A nanobody against a DUF732 domain-containing protein

An exposed valine on one of the target's helices lies where the starting nanobody's CDR loops converge. The target is a DUF732 domain-containing protein from Actinosynnema, and the sequence may represent just one domain of it. All structures and binding outcomes here were computed, not measured.

Target: MALVGGCAQEAPPSPSPRAVGVVASTTTTPRPSGLPPAPDDATTRAYITALDVIDPRITGGKTDKAVLKGRELCVDVPVMGNDQVRLTALVRERFSPPNDPEALDSRTAASVLSVVREHLCPDY

Starting nanobody: QVQLVESGGGLVRTGGSLRLSCAASGSTSSILGWKWYRQAPGLQREWIATINNNGRAWYASSVEGRFTGSRENEETVYLYLNNLEPEDTAVYYCEVVLRSGKTLYWGQGTQVTVSS

A model of the two together, with the target as the first chain:
């Protein structure tokens, strides 16, 4: 017997509510913050597809950069207290094409924000 | 569920014009935009235009200036093909992009044939 195996193998079969006591985190589970993890391939494709139909110049064909920009925007969501006006302004600043910094009006920027949140940080 | 019908193709002479339409039905409120593609015999499918749900449109360089996409309403978009050349001969397809990023590709397309 691998005594050093630590916890006996009883623990897994009983999804005990008391083990759910570790779920103390469920009573005080903090909202996610910081840089969200890189999405899987399917999520990445959906995210890029949605941005490209809004305005293909947003991604410029550079998938990794567009994903990173969205993940960085997620960092600001809780920092700005979910202030839609401020977040939309930040989207316009960061997601407008370089050669047309006013390309995104407020409605388009709100759509970009919604796409970022839905695909990259839905729980923030 | 969204369903699409493409129409408006036909035979025209070089320099002629056509209007293609893509009519969507069903739960159209989830549509984020429309894409037009074409496929010439023996070639890969080519993206040619995107029309977003705000009515803005973008075009491939091969058709820019000659083709114009427009949104008639929530359910119908048009693609106006002007100054057609024989190289524009293809089957034209409409594709819908949903808010989820999923795409729906329906119908058999509509044939455009441009004679010399």
């Amino acid at each position: 017997m691998a005594l050093v195996g630590g916890c006996a193998q009883e623990a897994p079969p009983s999804p005990s509510p008391r083990a759910v006591g570790v779920v103390a985190s469920t009573t005080t589970t903090p909202r996610p913050s910081g840089l969200p993890p890189a999405p899987d391939d399917a999520t990445t494709r959906a995210y890029i597809t949605a941005l490209d139909v809004i305005d293909p110049r947003i991604t410029g064909g550079k998938t990794d950069k567009a994903v990173l920009k969205g993940r960085e925007l997620c960092v600001d969501v809780p920092v700005m207290g979910n202030d839609q006006v401020r977040l939309t302004a930040l989207v316009r600043e960061r997601f407008s094409p370089p050669n047309d910094p006013e390309a995104l009006d407020s409605r388009t920027a709100a759509s970009v924000l919604s796409v970022v949140r839905e695909h990259l940080c839905p729980d923030y | 569920q969204v369903q699409l019908v493409e129409s408006g193709g036909g035979l025209v002479r070089t320099g002629g014009s056509l209007r293609l339409s893509c009519a969507a039905s069903g739960s159209t409120s989830s549509i984020l935009g429309w894409k037009w593609y074409r496929q010439a015999p023996g070639l890969q499918r080519e993206w040619i235009a995107t029309i977003n749900n705000n009515g803005r449109a973008w075009y491939a360089s091969s058709v820019e200036g000659r083709f114009t996409g427009s949104r008639e309403n929530e359910e119908t978009v048009y693609l106006y093909l002007n100054n057609l050349e024989p190289e524009d001969t293809a089957v034209y397809y409409c594709e819908v992009v949903l808010r989820s990023g999923k795409t729906l590709y329906w119908g058999q397309g509509t044939q455009v044939t441009v004679s010399s």

Numbering runs sequentially along each chain, without an antibody numbering scheme. The valine is target V53, which the binder's L32 (CDR1), T50 (CDR2) and V97 (CDR3) all touched. Binder N52 and W58 engaged target I54 next door, while binder R56 sat near the like-charged R57 of the target. Each variant was made from the running best and compared with it.

1. The first mutation was N to F at position 54 in CDR2, where the asparagine only grazed target D105 and T108. It favorably shifted predicted binding, and this variant became the running best. The ring lay against target R107, T108 and S111, probably covering surface that the smaller amide had left open.

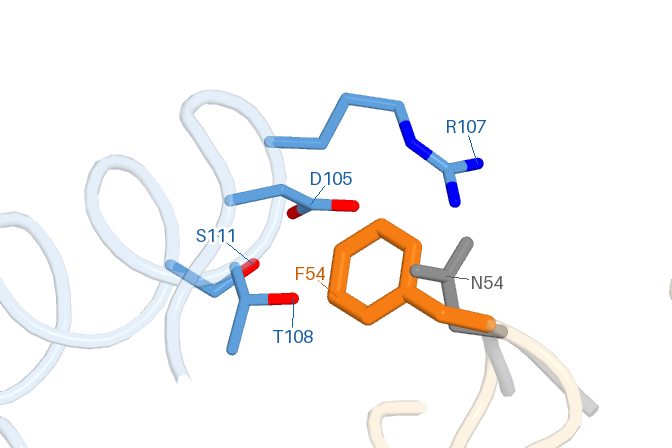
N54F beside target D105, R107, T108 and S111, with the old side chain gray, the new one orange and target residues blue. Dashes in these pictures mark polar contacts in a single prediction; the text counts only contacts that most of the models share.

2. S to N at position 100 changed a CDR3 residue with a backbone hydrogen bond to target H119. The computed binding call was essentially no change, and serine stayed. The asparagine merely brushed target A46, E118 and H119. The hydrogen bond was gone, so it may have contributed little.

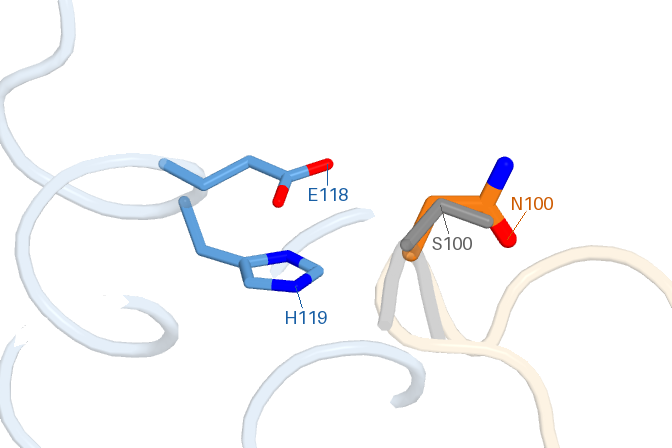
S100N with target E118 and H119.

3. G to N at position 33 added a side chain in CDR1, where the glycine had scarcely reached target V53. On this prediction, binding would be far weaker, and glycine was retained. No reliable pose emerged. There may be too little room here, or the loop may need glycine's backbone freedom.

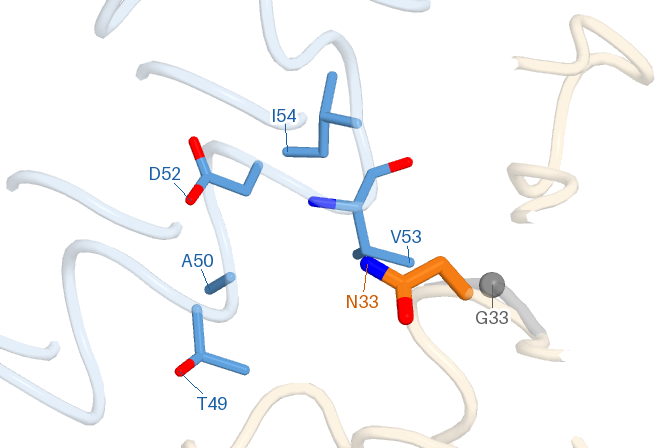
G33N laid onto the earlier pose, with target T49, A50, D52, V53 and I54.

4. F to G at position 54 removed the ring from target R107, T108 and S111. This left predicted binding about where it was, and F54 remained. Glycine hardly touched R107 and T108, but binder N53 gained a backbone hydrogen bond to R107 and a hydrogen bond to S111, while binder R56 formed a salt bridge with target D100. These polar contacts plausibly made up for the lost packing.

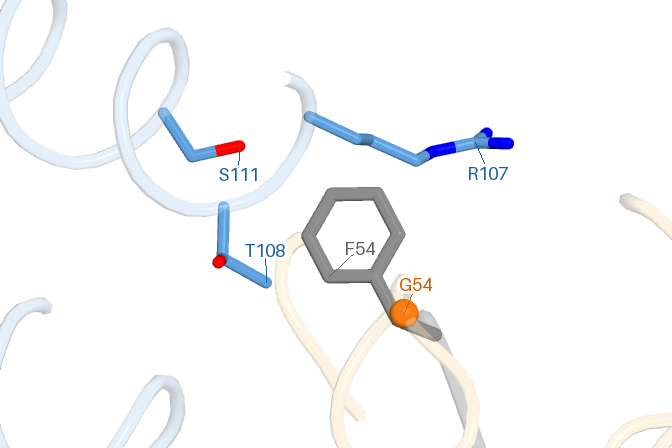
F54G with target R107, T108 and S111.

5. R to L at position 99 replaced a CDR3 arginine that rested on target E118 and made a backbone hydrogen bond to target H119. The predicted result was a gain, and the running best now carried both F54 and L99. Leucine kept those contacts and added target S114 and V115. Despite the nearby glutamate, this stretch of helix seemed to favor nonpolar packing over a positive charge.

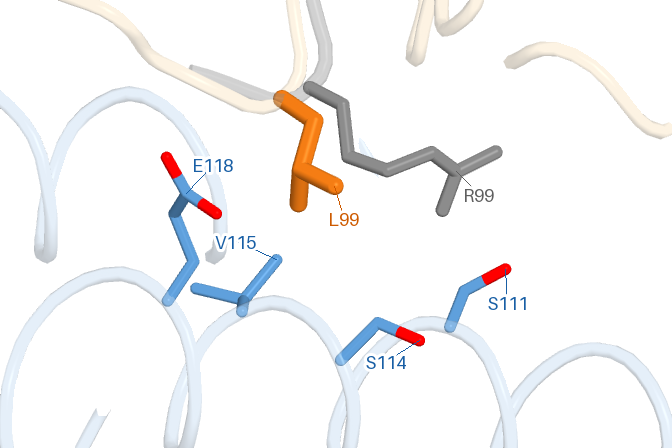
R99L with target S111, S114, V115 and E118.

6. L to T at position 99 put a shorter, polar residue where leucine covered target S114, V115 and E118. The model indicated far weaker binding, so leucine stayed. Threonine still met S114 and V115 but lost E118 and the backbone hydrogen bond to target H119, suggesting that it was too short to span the patch.

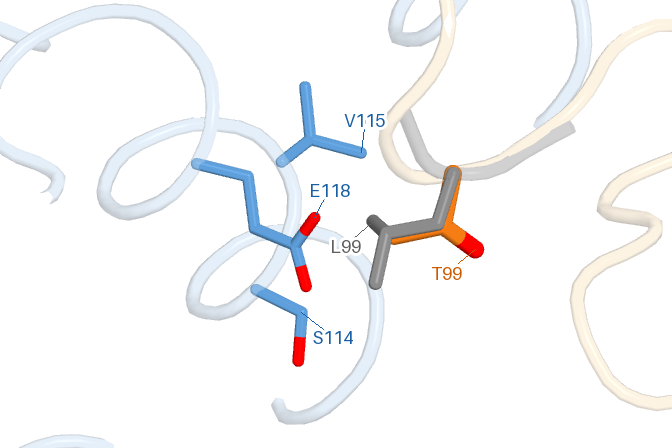
L99T, with the old binder laid onto the new pose, beside target S114, V115 and E118.

7. F to D at position 54 exchanged the ring on target R107, T108 and S111 for a carboxylate. Predicted binding shifted sharply for the worse, and the mutation was dropped. Aspartate formed a salt bridge with R107 and a hydrogen bond to T108, but also came close to target D105. Repulsion and the cost of stripping water from a charge probably outweighed the new bonds.

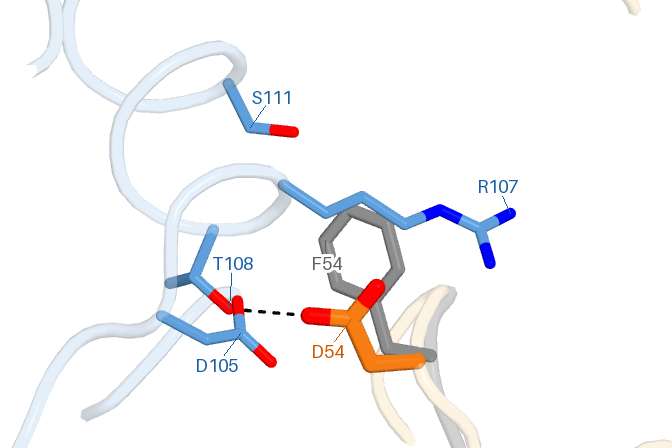
F54D with target D105, R107, T108 and S111.

8. L to F at position 32 enlarged the CDR1 residue seated on target A50, V53 and I54. The computed call was a large loss, leaving L32 in place. The ring kept I54 but traded A50 and V53 for target S111 and V115, and binder V97 lost a contact it had by then acquired with target T49. The ring apparently did not fit the leucine's seat.

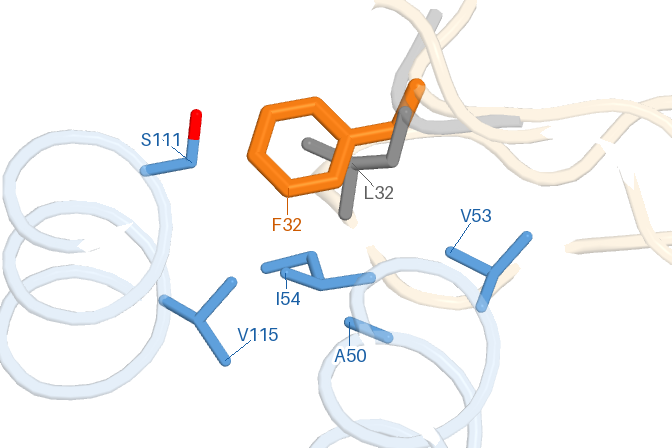
L32F with target A50, V53, I54, S111 and V115.

9. W to L at position 58 reduced the CDR2 side chain lying across target I54, D55 and P56. Binding was predicted to be much weaker, and tryptophan was kept. Leucine reached only P56. Binder R56 picked up D55, but binder N52 no longer packed against I54. The broad indole was probably needed to cover this surface and support its neighbors.

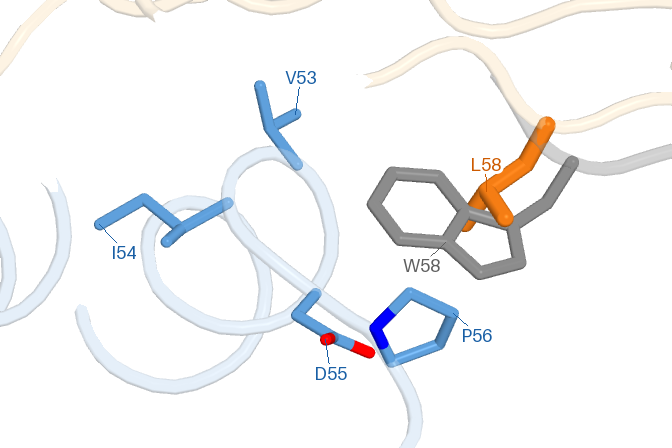
W58L with target V53, I54, D55 and P56.

10. W to K at position 58 offered a flexible, charged chain in place of the indole on target I54, D55 and P56. This shifted predicted binding very unfavorably and was not carried forward. The complex could not be modelled with confidence, so no contacts explain the result, though lysine, like leucine, lacks a flat face for packing.

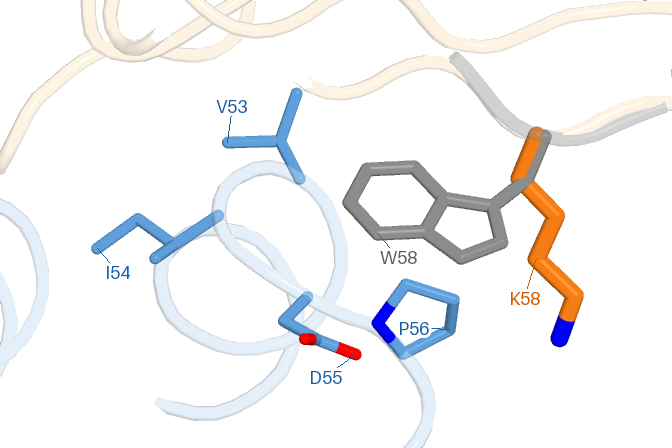
W58K laid onto the earlier pose, with target V53, I54, D55 and P56.

11. V to I at position 97 lengthened the CDR3 residue touching target T49 and V53. The predicted call was no real change, and valine stayed. Isoleucine met the same residues, so its extra carbon seemed to be accommodated without finding anything new.

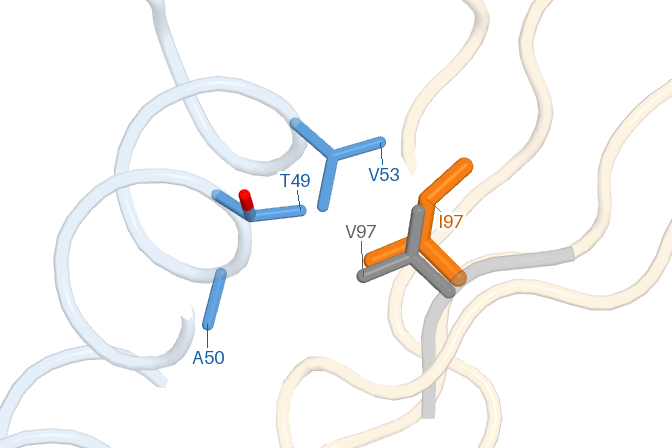
V97I with target T49, A50 and V53.

12. N to V at position 52 replaced a CDR2 amide that packed against target I54 and hydrogen-bonded to its backbone. On this prediction, binding would be far weaker, and N52 remained. Valine kept the packing without the bond. Binder F54 also lost target T108 and S111, and binder V97 lost target T49, suggesting that the bond helped position the whole nanobody.

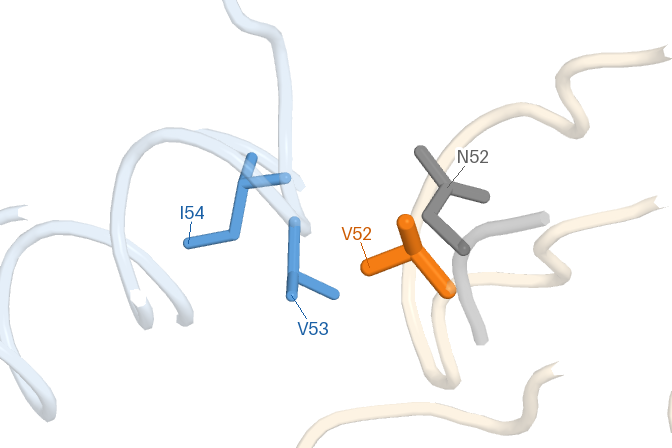
N52V with target V53 and I54.

13. F to M at position 54 substituted a flexible hydrophobic chain for the ring on target R107, T108 and S111. Computed binding shifted unfavorably, so F54 stayed. Methionine held R107 and T108 but missed S111. It probably covered less than the ring without allowing the compensating bonds seen with glycine.

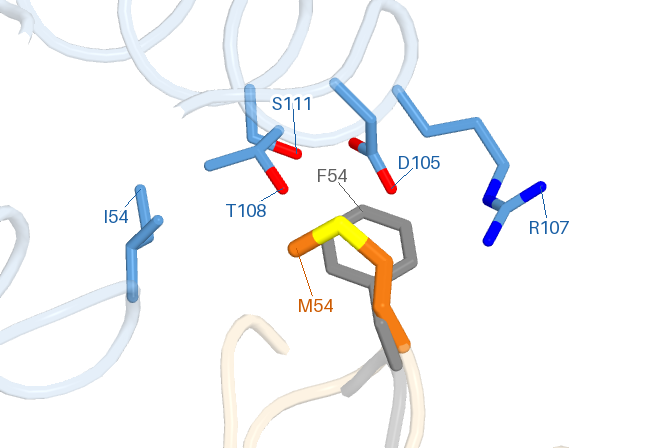
F54M with target I54, D105, R107, T108 and S111.

14. N to L at position 52 put a similarly shaped, nonpolar residue in place of the amide bonded to the target I54 backbone. The prediction was a large loss, and the variant was set aside. Leucine packed against I54 without the bond. Although binder R56 gained a hydrogen bond to target T108, binder F54, W58 and V97 lost target S111, P56 and T49, respectively. As with valine, packing alone seemed unable to replace the amide.

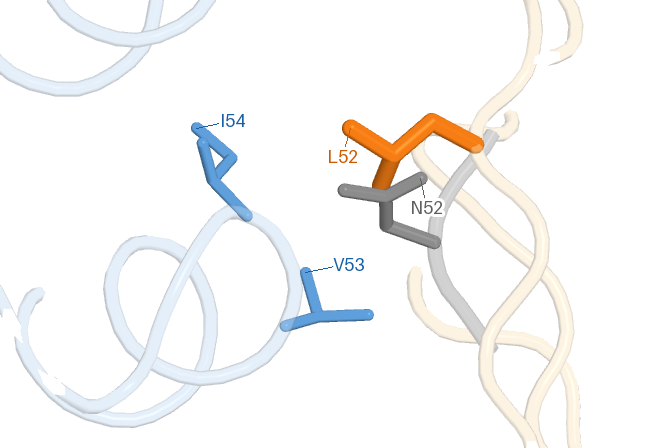
N52L with target V53 and I54.

15. T to Y at position 50 enlarged a CDR2 residue resting on target V53. Predicted binding was weaker, and threonine was retained. Tyrosine kept V53 and added target D52 and P56, but binder L32 left V53 and picked up target V115. The added bulk may have unsettled the central packing.

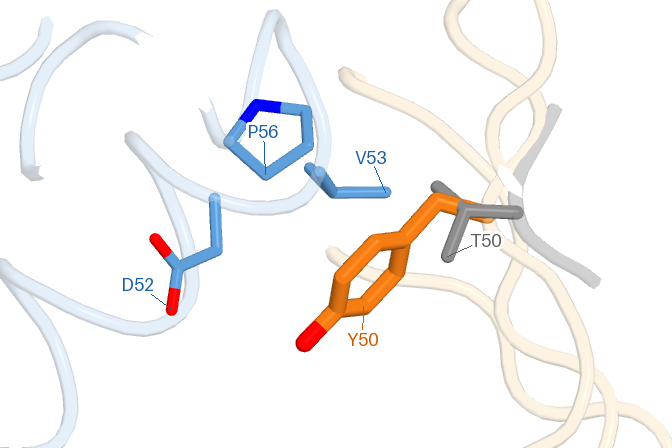
T50Y with target D52, V53 and P56.

16. L to S at position 99 shortened the residue spanning target S114, V115 and E118. Modelled binding shifted strongly for the worse, and L99 stayed. Serine only skimmed E118 and target H119, and the backbone hydrogen bond to H119 disappeared. Together with threonine, this suggested that the position needed reach as well as nonpolar surface.

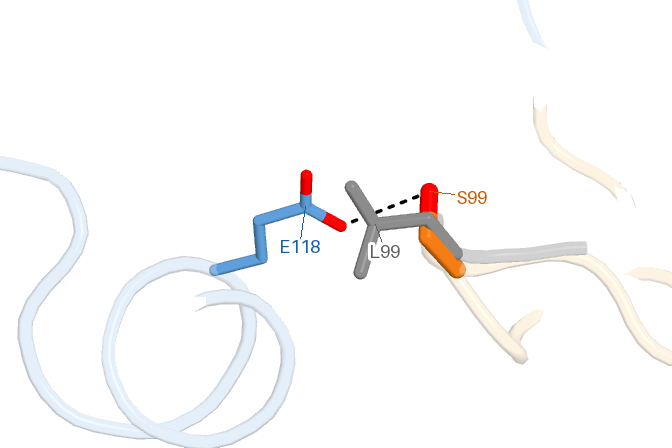
L99S, with the old binder laid onto the new pose, beside target E118.

The best design overall was the variant from trial 5, carrying N to F at position 54 and R to L at position 99. It had a confidently modelled interface and was predicted to bind far better than the start.

Final nanobody: QVQLVESGGGLVRTGGSLRLSCAASGSTSSILGWKWYRQAPGLQREWIATINNFGRAWYASSVEGRFTGSRENEETVYLYLNNLEPEDTAVYYCEVVLLSGKTLYWGQGTQVTVSS

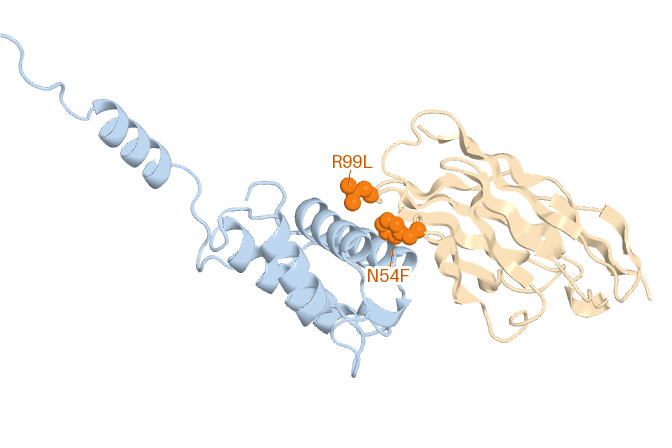
The final complex, with the target pale blue, the binder pale orange and the side chains that differ from the start as orange spheres.

For this target, the predictions favored a close fit around its V53 and I54. On the binder, that meant leucine at 32, glycine at 33, a compact threonine at 50 and valine or isoleucine at 97. They also favored asparagine at 52 to bond with the I54 backbone, and tryptophan at 58 to cover target I54 through P56. On the target's other helical stretch, they preferred leucine at binder position 99 across S114, V115 and E118, and phenylalanine at binder position 54 on R107, T108 and S111, although glycine there did about as well. Binder position 100 accepted serine or asparagine. The predictions argued against extra bulk at binder positions 32, 33 and 50, nonpolar replacements at 52, leucine or lysine at 58, short polar residues at 99, and methionine or, especially, aspartate at 54.